How does a protein get a grip on a surface that is mostly polar? The site we are looking at belongs to RaiA, a ribosome-associated translation inhibitor from Vibrio. It offers strands on which a few valines and a leucine lie among polar side chains, a short loop, and a helix rich in positive charge. A partner must make up for the water it displaces from all of these.

Here is the target: MKVNITGKNIEITSAIREHIESKFKKLEKWQVDIIKCQTNFSEEPNKQKKFEAVITVPKGQLVASAIHEDLYTAVNEVEQKIERQLNKLRHKPEARRAEKPELEEELD

And here is the nanobody we start from: QVQLQESGGGTVQPGGSLKLSCSAAPERLSSFNAVGWFRQAPGQEREFVAGIISLFSSTYYADSVKGRFTISRDNAMNAVYLQMNSVKAEDTAVYYCAAVRSEGFKWDPDEFDYWGQGTQVTVSS

Structure prediction before any mutation:
Amino acid sequence: MKVNITGKNIEITSAIREHIESKFKKLEKWQVDIIKCQTNFSEEPNKQKKFEAVITVPKGQLVASAIHEDLYTAVNEVEQKIERQLNKLRHKPEARRAEKPELEEELD
Amino acid sequence: QVQLQESGGGTVQPGGSLKLSCSAAPERLSSFNAVGWFRQAPGQEREFVAGIISLFSSTYYADSVKGRFTISRDNAMNAVYLQMNSVKAEDTAVYYCAAVRSEGFKWDPDEFDYWGQGTQVTVSS
Repeated sequence: MKVNITGKNIEITSAIREHIESKFKKLEKWQVDIIKCQTNFSEEPNKQKKFEAVITVPKGQLVASAIHEDLYTAVNEVEQKIERQLNKLRHKPEARRAEKPELEEELD
Repeated sequence: QVQLQESGGGTVQPGGSLKLSCSAAPERLSSFNAVGWFRQAPGQEREFVAGIISLFSSTYYADSVKGRFTISRDNAMNAVYLQMNSVKAEDTAVYYCAAVRSEGFKWDPDEFDYWGQGTQVTVSS
């Protein structure tokens, strides 16, 4: 799985790159076809770091972010959030449109 | 309570162009993880047209509109646009703006929680 890693005002070292790739490799256990991984680091106020990810799966996206002063912790938190979303997708049936009419009635 | 509002619908000749707009209130469109355009022709189910992810402004298109339609976002104007070029008769439909706050979703009407009332686009000669 190829992970695209960018940084805004943050140097992407080989150590953090290896950490991201190692953590995201664990996502393969969910048996969901992961087409693309886009990630970014950015500097936030008060020495905080923001790590963001968008994971492309068939016909969908998984989005997560975390802020922490430690870059490695931010990566770990994002990976955990993505795992929870992958778990949800694995359990969803594909053909379910006809069974959800309540949304339209709720808007009335 | 968020309201989505589409505008810009109307009648256009085949091969022509039309630009749709979507906005939200009281929250801004940027507060959602994604905004998508869907459409529904008479007698058909709602189908995905184009979508944009708040992170990275990544865009996605249905195969039937790829190369002809462009989705874009202007956060200063609190708007998401659908530029429709080289329109065809089969593009005739009510177009809906929709938004999702969930972190994981598919480009499927059932996955989107917030919807506008729709704007009619009619392609006729």

Residues are numbered sequentially along each chain, without an antibody numbering scheme. All the structures and outcomes are computational predictions, and none has been measured. Each candidate is made from the best design so far, which we call the template, and compared with it.

The first candidate combines Y60F in CDR2 with G104K, F105L and K106Q in CDR3, and it ranks worse. In the template, binder Y60 hydrogen bonds to target T56 and Q61, F105 pairs its backbone with Q61, and K106 lies against target K59 and G60. Phenylalanine lacks the hydroxyl for Y60's bonds, but the complex cannot be placed reliably, so we cannot single out a cause.

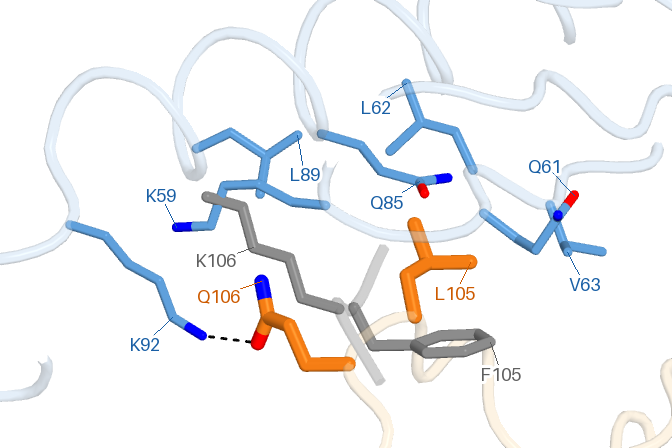
Binder replacements F105L and K106Q near target K59, Q61 and L62, with old side chains gray, new ones orange and target residues blue. Throughout, dashed lines are the polar contacts of just the one model drawn; only those that persist from model to model count as bonds in the text.

Next come L55I and F56E in CDR2, with G104L and F105H in CDR3. This candidate scores below the template. Binder L55 and F56 cover the target's strands around E52 and V54. A glutamate there would trade an aromatic face for a negative charge near E52, a plausible cost, although no dependable model of the complex emerges to confirm it.

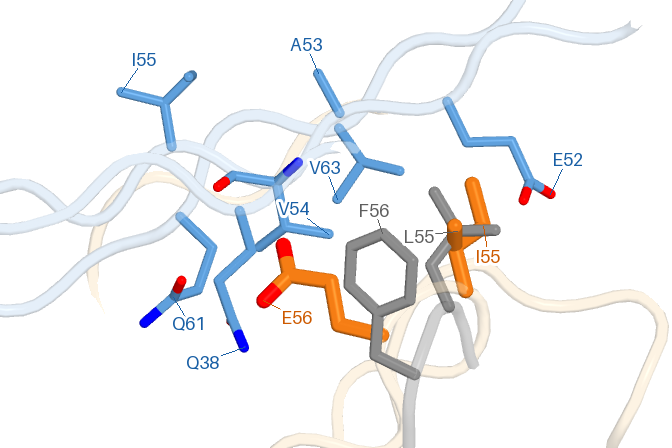
F56E and L55I, laid onto the earlier design's pose, near target Q38, E52, V54 and V63.

With S58N alone, in CDR2, the ranking is essentially unchanged. The binder's serine hydrogen bonds to target Q38, whereas asparagine only grazes Q38 and V54. That bond apparently contributes little, and we keep the template.

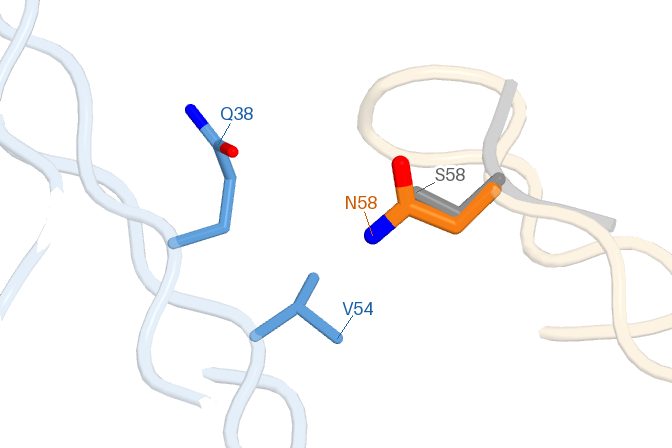
S58N beside target Q38 and V54.

Now take S58P together with S102G, G104E and W107R in CDR3. The set comes out behind in the prediction. Binder S102 and G104 had only marginal contacts, but W107 rested on target Q61 and paired its backbone with K59. Arginine might be unwelcome near that lysine, though the binder's position is too uncertain to tell.

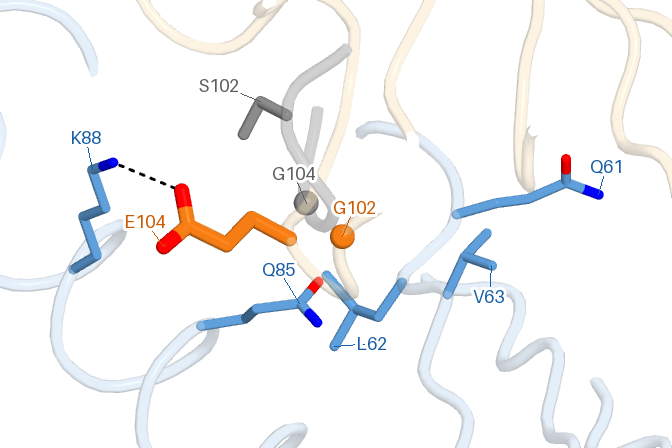
G104E and S102G near target Q61, V63, Q85 and K88.

F56Y adds just a hydroxyl to a CDR2 ring, and it ranks worse. The binder's phenylalanine lies across target Q38, T39, N40, E52 and V54, while the tyrosine version finds no convincing placement. Perhaps the hydroxyl lacks room or a partner to make up for lost water.

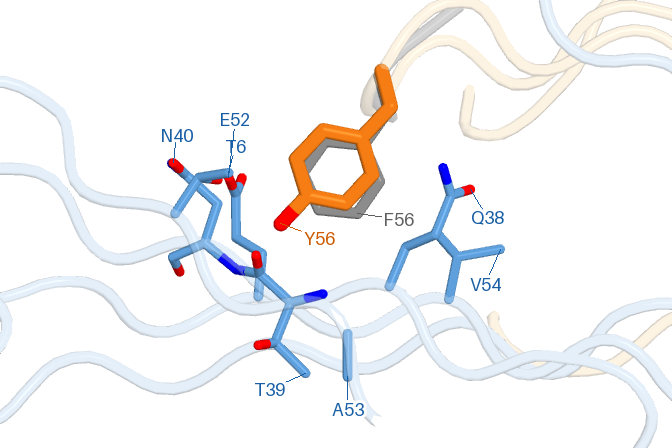
F56Y among target Q38, T39, N40, E52 and V54.

F105Y makes the same chemical change in CDR3. It scores far above the template and takes its place. The phenylalanine sat against target Q61. The tyrosine hydrogen bonds to the backbone of target K59, nestles against K59, L62 and L89, and uses its own backbone to bond to Q85. We can infer that a ring with a polar tip suits this spot between loop and helix.

The whole binder also shifts. Its E103 and W107 give up their backbone pairings, while G104 now pairs with target V63 and K106 with Q61. In CDR2, I53 reaches target V63, S58 bonds to Q61, and Y60 bonds to the backbone of target P58.

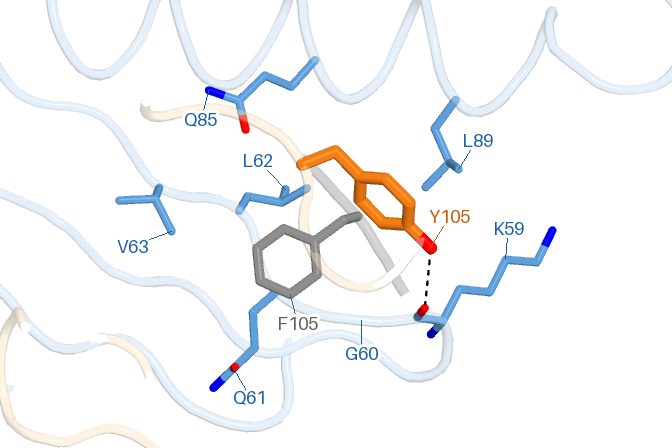
F105Y with target K59, L62, Q85 and L89.

On this template, F56Y, S58G, Y105K and K106F together rank far worse. Lysine removes the ring and hydroxyl of binder Y105, and glycine removes the side chain with which S58 bonded to target Q38 and Q61. F56Y has already cost us once on its own. With no trustworthy structure, the blame stays shared.

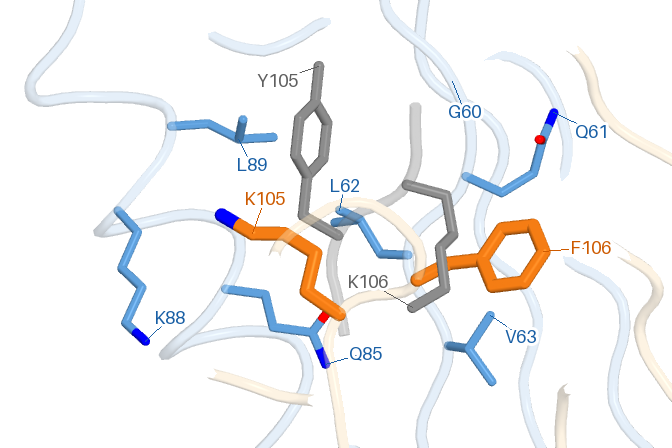
Y105K and K106F near target Q61, L62, Q85 and L89.

We turn to R28P in CDR1, with V100I and E111D in CDR3, and the candidate falls far behind in the prediction. Binder R28 and V100 had no persistent contact with the target, and E111 only brushed target K88. The contacts do not explain why a reliable complex is lost, though proline could distort CDR1.

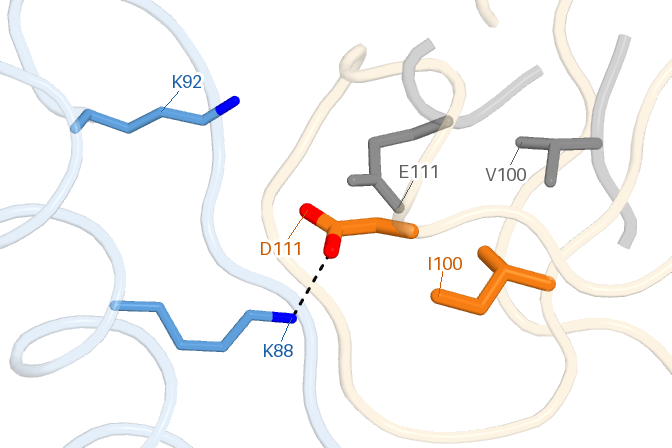
E111D and V100I, with target K88 and K92.

T59P, by itself in CDR2, scores far below the template. The binder's threonine hardly reaches target Q61, yet without it the docking becomes uncertain. Proline removes a backbone NH and restricts the chain, so the likely damage is to the shape that supports neighbouring residues.

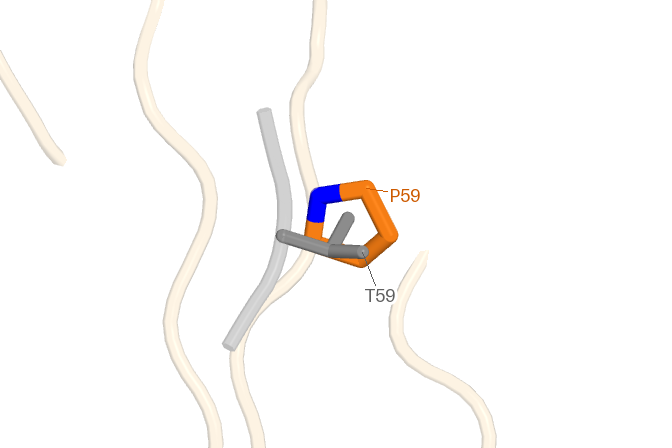
T59P laid onto the earlier design's pose, with no target residue close enough to be drawn.

The next candidate carries T59D, G104S, Y105I and E111P, and it ranks far worse. Isoleucine cannot reproduce the bond from binder Y105 to the backbone of target K59. Serine adds bulk where G104 runs along target V63. Either could hurt, as could the other replacements, and there is no firm model to separate them.

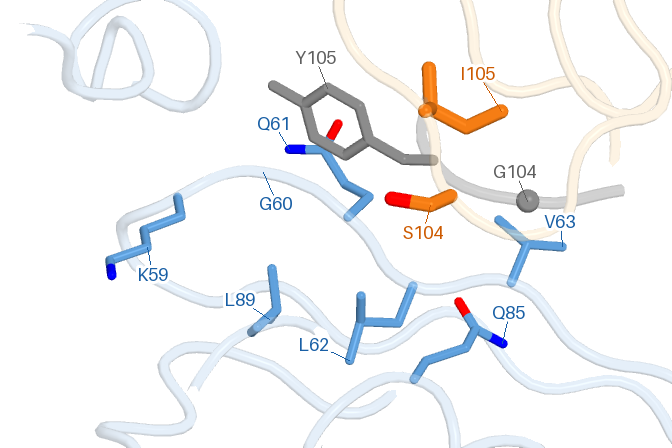
Y105I and G104S near target K59, L62, V63 and L89.

V100I, S102E, K106I and W107L all lie in CDR3. Together they come out ahead in the prediction and become the template. Binder I100 reaches target V63, which valine did not. Where S102 had no lasting contact, E102 pairs its backbone with target S65 and forms a salt bridge to K81. I106 retains the backbone pairing with target Q61 and also leans on that residue. L107 lies against target K59 and G60, without tryptophan's hydrogen bond to Q61.

Elsewhere, binder N33 in CDR1 gains contacts with target V63 and S65, and L55 gains N40, while F56 withdraws from T39, N40 and V54. Longer strand pairing, added nonpolar contact and complementary charge could all help, but the credit belongs to the set.

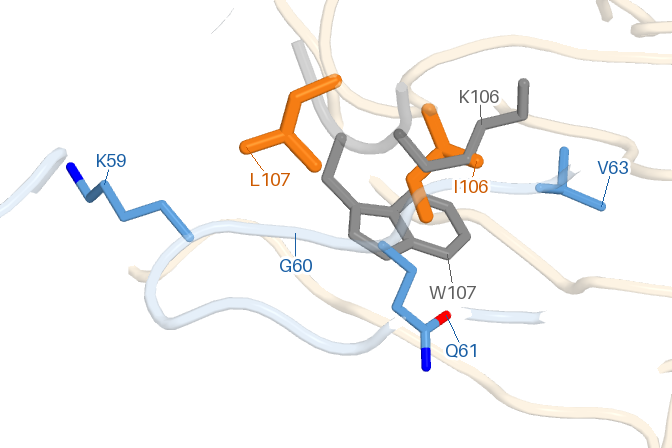
K106I and W107L beside target K59, G60, Q61 and V63.

What about I53L in CDR2, with E102S and E111D? The candidate scores about level with the template, which stays. Binder L53 loses isoleucine's contact with target V63. S102 keeps the backbone pairing with S65 but loses the salt bridge to K81, and D111 bridges to target K88 as glutamate did. A new salt bridge links the binder's framework E45 to target R97. So the K81 bridge seems dispensable, unless other changes offset its loss.

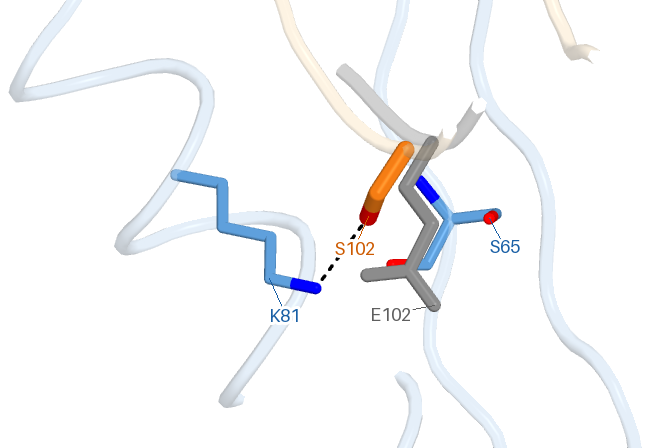
E102S beside target S65 and K81.

P109E, in CDR3, leaves the ranking about where it was. Neither residue holds a contact with the target, which suggests that an added negative charge achieves little without a partner. It is not carried forward.

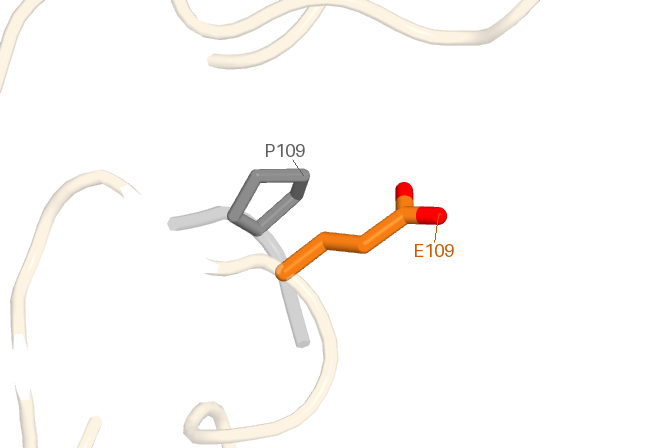
P109E, with no target residue close enough to be drawn.

Then we have I100L, I106V and D108S, again in CDR3, and they rank worse. Binder L100 still meets target V63, and V106 keeps its pairing with Q61 while adding contact with V63. Serine, however, loses the salt bridge from D108 to target K92. The binder also loses contacts from N33 to target V63, L55 to A53, and Y60 to the G60 backbone. The missing charge is a reasonable suspect, but it is not isolated.

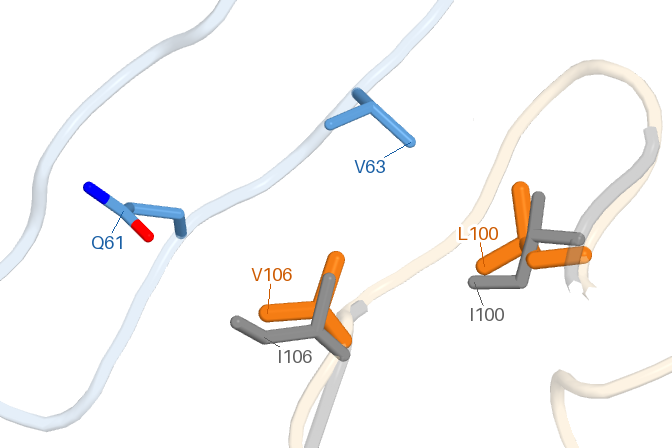
I106V and I100L beside target Q61 and V63.

F56P, G104F and L107M in combination score far below the template. Proline takes away the binder ring touching target Q38, methionine replaces the leucine against K59 and G60, and phenylalanine puts a large side chain where glycine pairs with V63. Crowding there seems plausible, but the prediction settles on no clear arrangement.

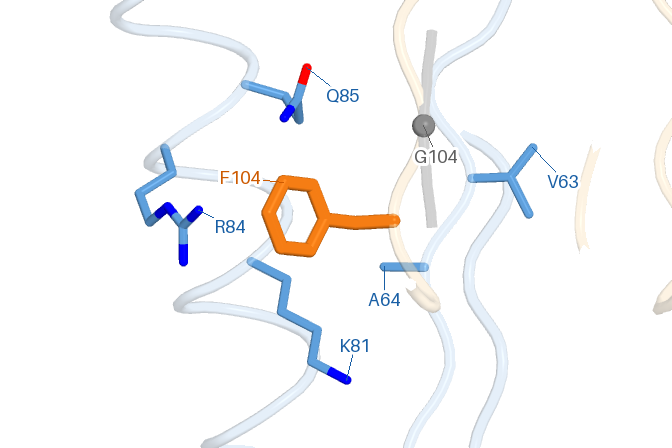
G104F near target V63, A64, K81, R84 and Q85.

The single CDR2 replacement Y60R comes out behind in the prediction. The binder's tyrosine lay against target K59 and G60 and hydrogen bonded to the G60 backbone. Arginine bonds to the backbone of target P58 and K59 but gives up the ring's packing. Those bonds apparently do not compensate, and a positive charge near K59 may add to the cost.

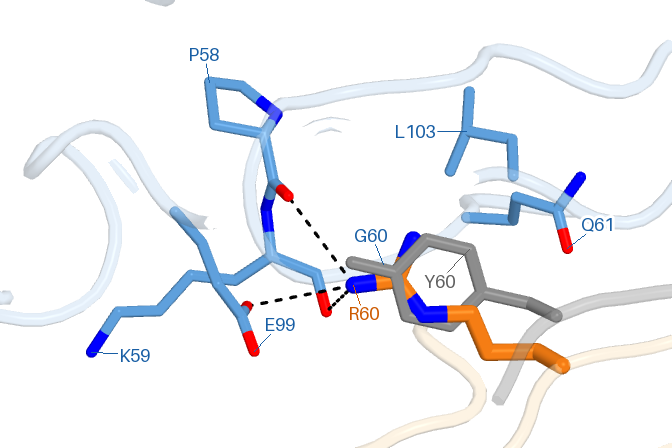
Y60R near target P58, K59, G60 and Q61.

With S58P, L107G and E111D, the candidate ranks far worse. Binder D111 preserves the bridge to target K88, and position 58 goes from faint contacts to none that last. Glycine gives up the contact of L107 with target K59 and G60, and binder Y60 also loses its hold on G60, although I106 gains V63. Uncovering the target's loop may be what hurts.

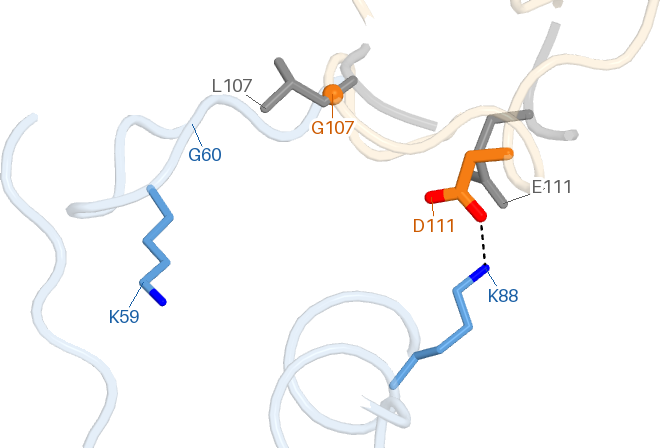
L107G and E111D with target K59, G60 and K88.

I53V, S58P and E111D together score above the template and replace it. Binder V53 keeps isoleucine's contacts with target V54, Q61 and V63, and D111 keeps the K88 bridge. The binder's P58 now settles against target Q61, and its T59 backbone hydrogen bonds to that glutamine, perhaps because proline steadies CDR2. Binder I106 gains contact with target G60, while Y105 and L107 lose theirs and Y60 loses its bond to it.

This candidate shares S58P and E111D with the previous one, which points to L107G as the liability there, though I53V could also be helping here. Likewise, V100I and E111D are now both in the template, casting suspicion on R28P in their earlier combination.

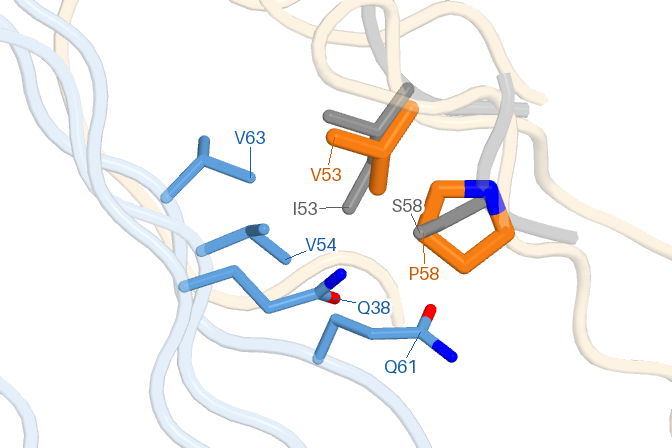
I53V and S58P beside target Q38, V54, Q61 and V63.

That gives us the best design overall, which ranks far better than the start and has a confidently predicted interface. It carries I53V, S58P, V100I, S102E, F105Y, K106I, W107L and E111D.

Its sequence is: QVQLQESGGGTVQPGGSLKLSCSAAPERLSSFNAVGWFRQAPGQEREFVAGIVSLFSPTYYADSVKGRFTISRDNAMNAVYLQMNSVKAEDTAVYYCAAIREEGYILDPDDFDYWGQGTQVTVSS

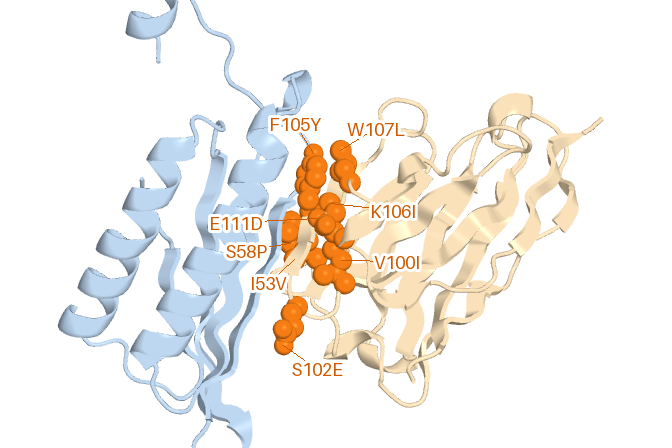
The whole final complex, with the target pale blue, the binder pale orange and side chains that differ from the start as orange spheres.

So what does this target want? The predictions favor a CDR3 that runs along its strand, with binder positions 102, 104 and 106 pairing backbones with target S65, V63 and Q61. The clearest side-chain preference is tyrosine at 105, its ring against target L62 and L89 and its hydroxyl toward the K59 backbone. Aliphatic residues at binder 53, 55, 100, 106 and 107 cover the strands and loop, with phenylalanine at 56 and tyrosine at 60 alongside. Acidic residues at 102, 103 and 111 meet target K81, R84 and K88, and aspartate at 108 may be worth keeping, though the evidence for any individual salt bridge is weaker.

The predictions disfavor tyrosine at binder 56, proline at 59 and arginine at 60, each tested alone. On the less direct evidence of combined replacements, they also favor keeping glycine at 104, retaining a nonpolar side chain at 107, and avoiding proline at 28.